Interviewer: A tryptophan sits on a strand at this site, two residues from a loop aspartate. The target is a CENP-V/GFA domain-containing protein from Trichoderma, possibly one domain of it, and the binder is a nanobody.

Target sequence: MTTGSCYCGKIKIEFTGEPERKAICHCSNCRHYTGSMFSNNYVIPSDRFKVFGDPKEISKIADSGKLIVNCFCGDCGTTMYRWGDAFGGKEGMRIIQSGILDDKNIIDDFRPDLEMFTEDRVKWIVVIDGLAQHEKMPQS

Starting nanobody: EVQLVESGGGLVQAGESLRLSCAASGSTSTITVMGWYRQPPGKQREGVAAILNNGFIVYAESVKGRFAISKANAKNTVYLQMNSLRPEDTAVYYCKVYTTTRDYWGQGTQVTVSS

The two are predicted to dock like this:
Amino acid sequence: MTTGSCYCGKIKIEFTGEPERKAICHCSNCRHYTGSMFSNNYVIPSDRFKVFGDPKEISKIADSGKLIVNCFCGDCGTTMYRWGDAFGGKEGMRIIQSGILDDKNIIDDFRPDLEMFTEDRVKWIVVIDGLAQHEKMPQS
Amino acid sequence: EVQLVESGGGLVQAGESLRLSCAASGSTSTITVMGWYRQPPGKQREGVAAILNNGFIVYAESVKGRFAISKANAKNTVYLQMNSLRPEDTAVYYCKVYTTTRDYWGQGTQVTVSS
């Protein structure tokens, strides 16, 4: 069982098993969402995920026309995970920000599989060796 | 289970207004998000507007300033006020709600905007 928490500890998450996808995203939305140069994401089905506490939610309708809901701690501001129609709705996936995991060794073991929106990579950030590279979303 | 009934669609001229309603029934206490999607002829469904339990409201860029979403909590009803309608707003409009565990769709109501 893998655990994560916000900076102040009031919001906690748990999930079981390995993420179905481990992806770095360079798109502008992810930079603004995280306040970082990119996001690092673990994709977990809703039936393997639990949240404890009362995270705040804000939402956006993406350019694709799909609802995205961002979940964060209202007390300390930590961005924790996303859900929405882009990710299969409530019965679909949770997109967890990897930096909230409590055990760094698990983050070390969950090396990303791919980088996406690489056309938007900030120029001084180097390509990570061995990861699949996608200019936009990976093709289905 | 949640059941959704949309109403208020119809045929209007460009520049006119319509107000859509969606009444939710059943396990309504589990609803966390209510919203509207539309499917224009020959296109995929796209989100139009949503309102969260905390009152946070979002709009698709194409409808900002023209459409307004609201809800009546006591009636479990969400509304979409559509002003300054254009022919490109022609679509089947669907109510969608998100509960703690899953999503539900309404049956849809046709909105047709003629020139």

How do they meet?

Designer: Every structure and binding outcome here is computed, not measured. Numbering is sequential along each chain, with no antibody scheme. The nanobody's V33 and Y98 rest against that tryptophan, W83, while its Y37, K96 and Y98 bond to the aspartate, D85. Its CDR2 lies along the target strand from E57 to I61.

Interviewer: What do the nanobody mutations F56->W and D103->N do?

Designer: Predicted binding is about the same, so the start remains the running best. In CDR2, W56 keeps the packing against target I58 and S59 and adds a hydrogen bond. In CDR3, N103 removes a negative charge near target D85, while binder T32 and T99 gain bonds to target K90. These attractive contacts bring no net benefit.

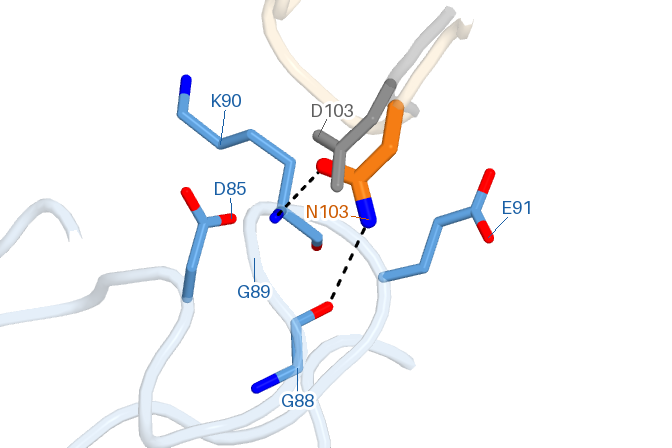
D103->N near target D85, G88, G89, K90 and E91, with the old side chain gray, the new orange and the target's residues blue. These views use one predicted model apiece and draw its polar contacts as dashes; only those that persist from model to model count as bonds in the text.

Interviewer: And N54->G with K96->N?

Designer: This variant is predicted to bind far worse, with no reliable placement on the target. N54 in CDR2 normally hydrogen-bonds to the backbone of target E57, and K96 in CDR3 forms a salt bridge with target D85. Either loss could matter.

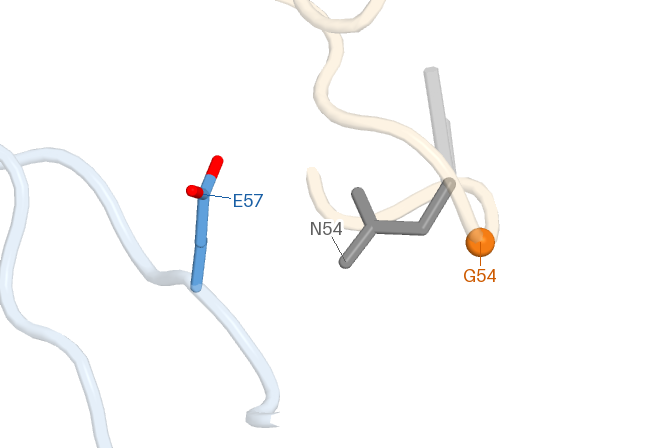
N54->G beside target E57.

Interviewer: What about L52->K and K96->M?

Designer: It is predicted to bind much more weakly, and its pose is uncertain. Lysine puts a charge where L52 in CDR2 lies against target E57 and I58, while methionine has roughly lysine's length but no charge to pair with target D85.

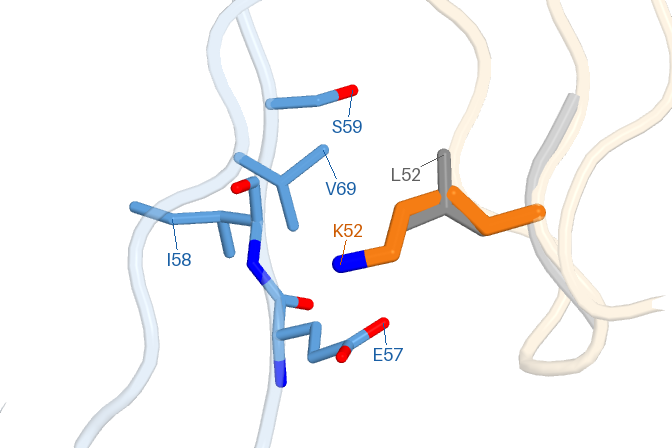
L52->K, overlaid on the earlier pose, with target E57, I58, S59 and V69.

Interviewer: How do T32->K, L52->S, T101->S and R102->K fare?

Designer: Together they are predicted to bind far worse, leaving no trustworthy complex. Serine may be too small to replace L52's packing, and K32 in CDR1 could repel target K90. The mutations also alter binder R102, which pairs with target E91, and the peripheral T101, so the cause is unresolved.

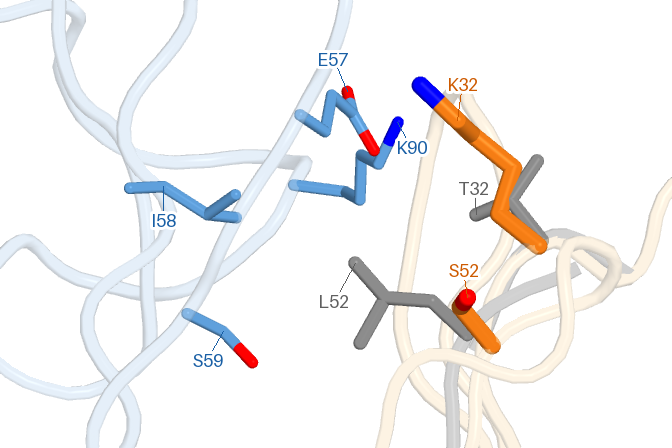
L52->S and T32->K, overlaid on the earlier pose, with target E57, I58, S59 and K90.

Interviewer: And Y59->F with K96->Y?

Designer: The pair is predicted to bind much more weakly, without a dependable pose. Binder Y59 only grazes target I61, which makes the loss of K96's salt bridge the likelier cause in this setting, though neither mutation appears alone.

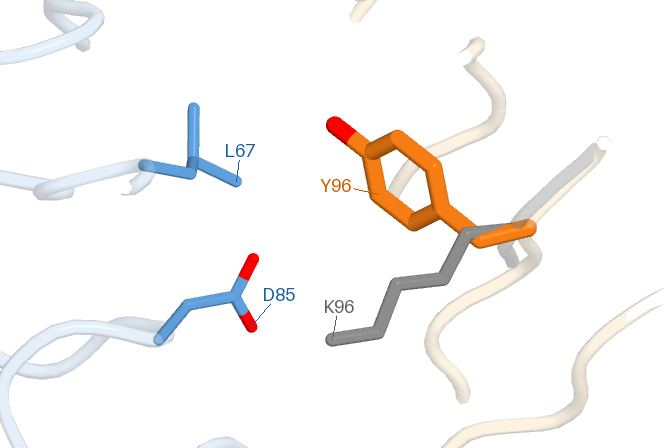
K96->Y, overlaid on the earlier pose, with target L67 and D85.

Interviewer: What comes of A50->I and Y59->T?

Designer: Predicted binding hardly changes, and neither is kept. The larger I50 in CDR2 reaches hydrophobic target I61 and L67, while T59 stays marginal. Binder F56 loses its packing against target S59, as does Y98 against target D85, perhaps offsetting the gain.

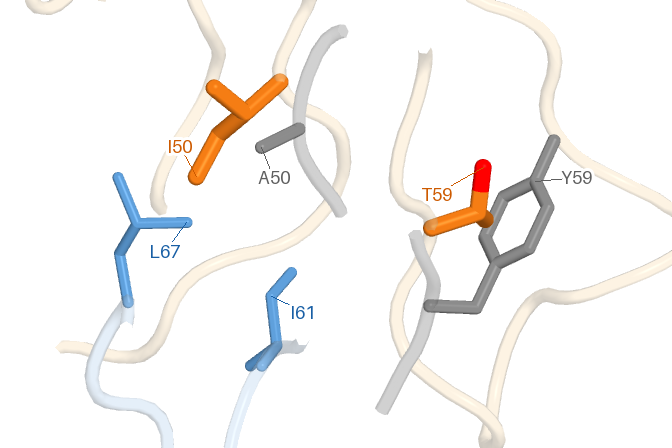
A50->I and Y59->T beside target I61 and L67.

Interviewer: What about V58->T and Y98->G?

Designer: This variant is predicted to bind far better and becomes the running best. T58 in CDR2 still lies against target S59 and I61, though no longer K60. G98 gives up tyrosine's contacts with target L67, W83 and D85. In exchange, binder A50 meets target L67, binder T32 and T99 bond to target K90, and binder D103 is no longer close to target D85. Removing the ring may let the surfaces settle together, although the two mutations' effects cannot be separated.

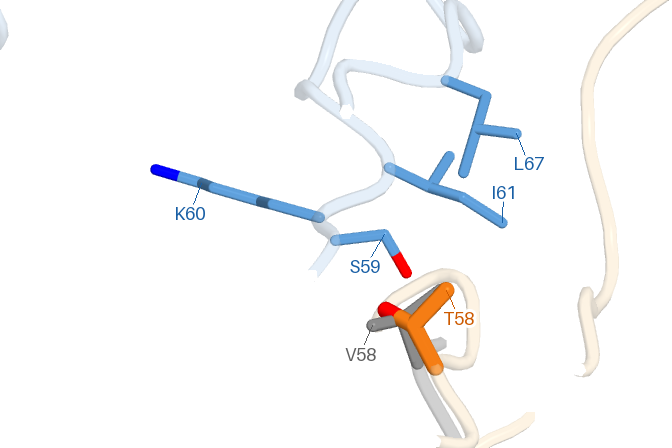
V58->T with target S59, K60, I61 and L67.

Interviewer: From there, what do L52->I, Y59->L, K96->T and D103->S do?

Designer: The result is predicted to bind much worse, and no clear pose emerges. Threonine cannot make the salt bridge to target D85, and isoleucine branches differently where L52 fits against target E57, I58 and V69. Binder D103's contacts with target K90 may suffer too.

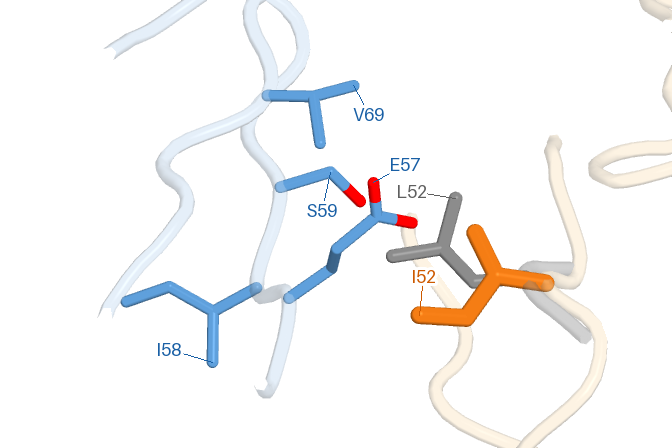
L52->I, overlaid on the earlier pose, with target E57, I58, S59 and V69.

Interviewer: And T32->S with F56->A?

Designer: It is predicted to bind more tightly, so both join the running best. S32 keeps the hydrogen bond to target K90. A56 surrenders the packing against target I58 and S59, and binder L52 and N54 also lose contacts with that strand. Binder T100 gains a backbone bond to target R94, suggesting a shift toward CDR3, but the contacts explain the improvement only partly.

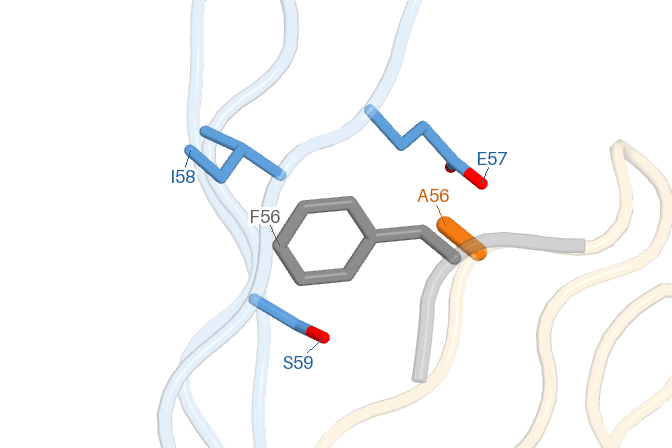
F56->A beside target E57, I58 and S59.

Interviewer: How about S32->T, L52->G, T58->A and T100->R?

Designer: That variant is predicted to bind far more weakly and cannot be placed reliably. Glycine removes the leucine side chain resting on target E57, and R100 could bring a positive charge near target R94. Both are plausible causes.

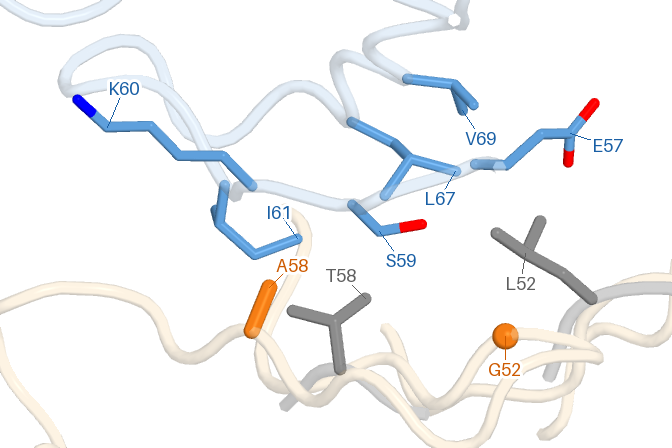
T58->A and L52->G with target E57, S59, K60, I61, L67 and V69.

Interviewer: What happens with N53->S, N54->T, A56->S and T58->A?

Designer: The nanobody is predicted to bind better, making this the running best. Binder positions 54 and 56 go from glancing contact to hydrogen bonding, T54 with target E57 and S56 with the backbone and side chain of target S59. A58 fits against target S59, K60 and I61, while position 53 still has no lasting contact. Small hydroxyl side chains seem to suit this polar stretch of strand.

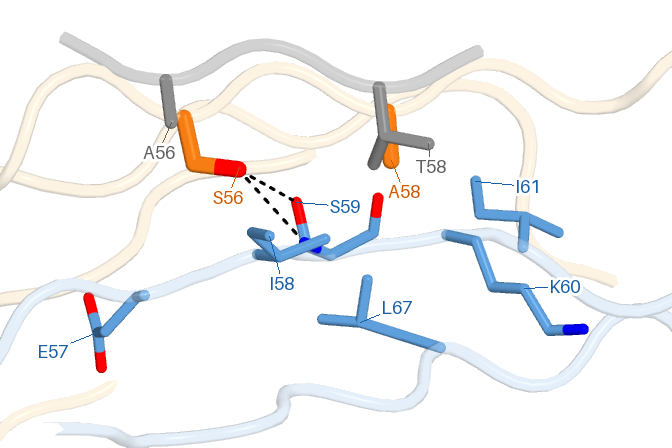
T58->A and A56->S with target E57, I58, S59, K60, I61 and L67.

Interviewer: And S32->G, G98->Y, T99->Q and T100->Y?

Designer: This one is predicted to bind far worse. Y98 regains target L67, W83 and D85, but binder positions 32 and 99 lose their bonds to target K90, and position 100 loses its bond to target R94. Binder A50 leaves target L67, and binder D103 again approaches target D85. That fits the idea that a ring at 98 displaces its neighbours, without proving it.

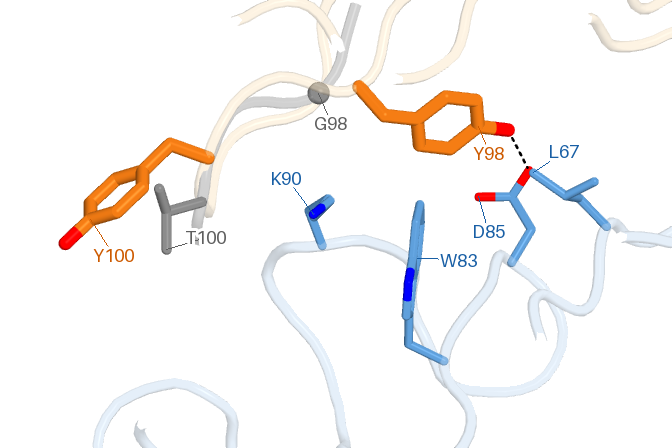
G98->Y and T100->Y with target L67, W83, D85 and K90.

Interviewer: What do A58->D and R102->W give?

Designer: A variant predicted to bind much more weakly. D58 touches target K60 and bonds to the backbone of target I61, but loses alanine's packing against S59 and I61. W102 still lies against target E91. Binder T54 and T100 lose their bonds, so a carboxylate beside the hydrophobic isoleucine, or the new bulk in CDR3, may disturb the wider fit.

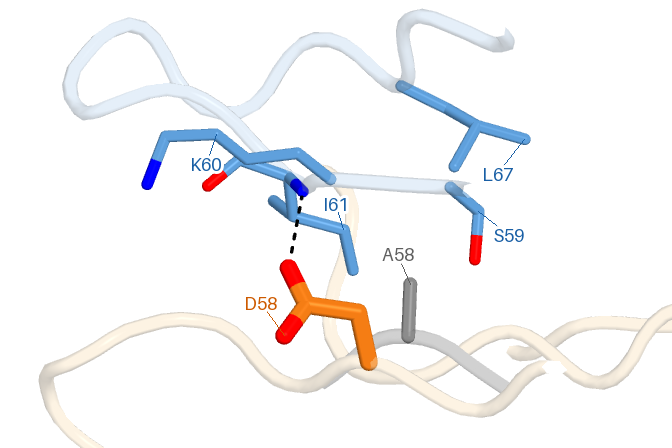
A58->D beside target S59, K60, I61 and L67.

Interviewer: What about K96->R and T99->S?

Designer: Predicted binding is essentially level, and the running best stands. Arginine preserves the salt bridge with target D85. Binder position 99 bonds to target K90 through its backbone, which serine supplies equally well.

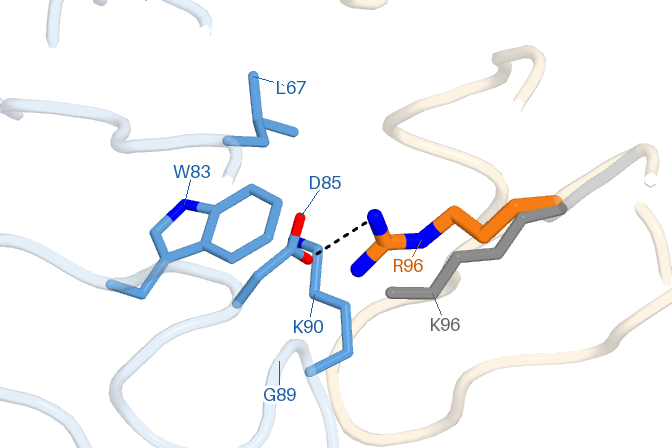
K96->R with target L67, W83, D85, G89 and K90.

Interviewer: And S56->L with T99->N?

Designer: With these, the nanobody is predicted to bind far worse and has no convincing pose. Leucine lacks the hydroxyl that S56 offers target S59. Alanine and phenylalanine lack it too yet are tolerated in earlier variants, so leucine's shape, or an effect of N99 near target K90, may be responsible.

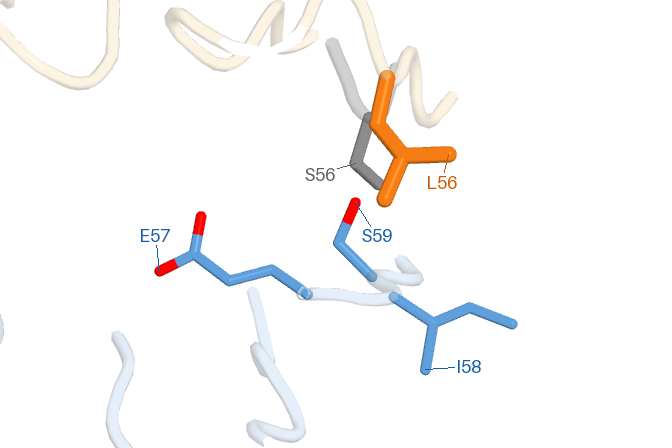
S56->L beside target E57, I58 and S59.

Interviewer: How do T54->K, I57->Q, K96->Y and T101->H fare?

Designer: The variant is predicted to bind about as well, and none is carried forward. Y96 loses the salt bridge to target D85, while binder K54 trades the bond to target E57 for a salt bridge with target D54. H101 turns packing against target S46 into a hydrogen bond, and binder Q57 remains peripheral. The gains may compensate, so the bridge to D85 appears dispensable in some settings.

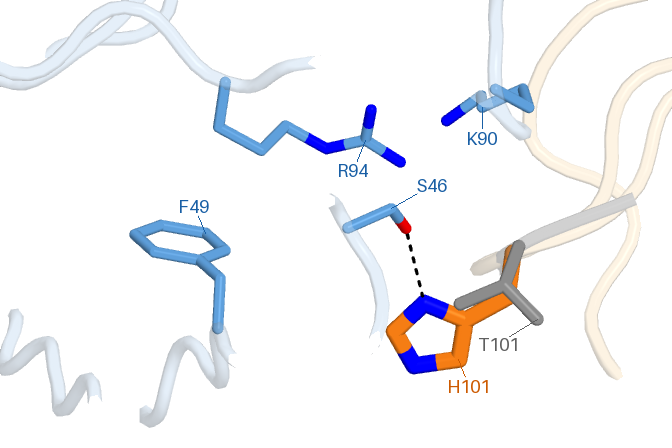
T101->H with target S46, F49, K90 and R94.

Interviewer: Which design is best overall?

Designer: The one carrying T32->S, N53->S, N54->T, F56->S, V58->A and Y98->G. It is predicted to bind far more tightly than the start, with a confidently modelled interface.

Final nanobody: EVQLVESGGGLVQAGESLRLSCAASGSTSTISVMGWYRQPPGKQREGVAAILSTGSIAYAESVKGRFAISKANAKNTVYLQMNSLRPEDTAVYYCKVGTTTRDYWGQGTQVTVSS

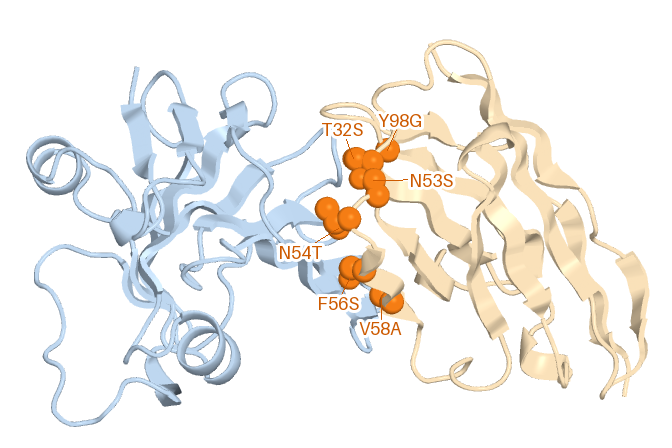
The final complex, with the target pale blue, the binder pale orange and side chains that differ from the start as orange spheres.

Interviewer: What does this target want from a binder?

Designer: Along the target strand from E57 to I61, the predictions favor a CDR2 with leucine at 52, small hydroxyl side chains at 54 and 56, and a small uncharged residue at 58. For target W83 they favor keeping binder V33, and for target D85, binder Y37 plus lysine or arginine at 96. They also favor glycine at binder 98, with serine or threonine at 32 and the backbone of 99 bonding to target K90, and the backbone of 100 reaching target R94.

They argue against replacing binder L52, putting aspartate at 58, restoring the ring at 98, placing bulky residues at 100, or removing the charge at 96 without compensation. Because the mutations come in groups, each preference is an inference. Overall, the predictions favor small side chains that let both CDR2 and CDR3 hydrogen-bond to the target.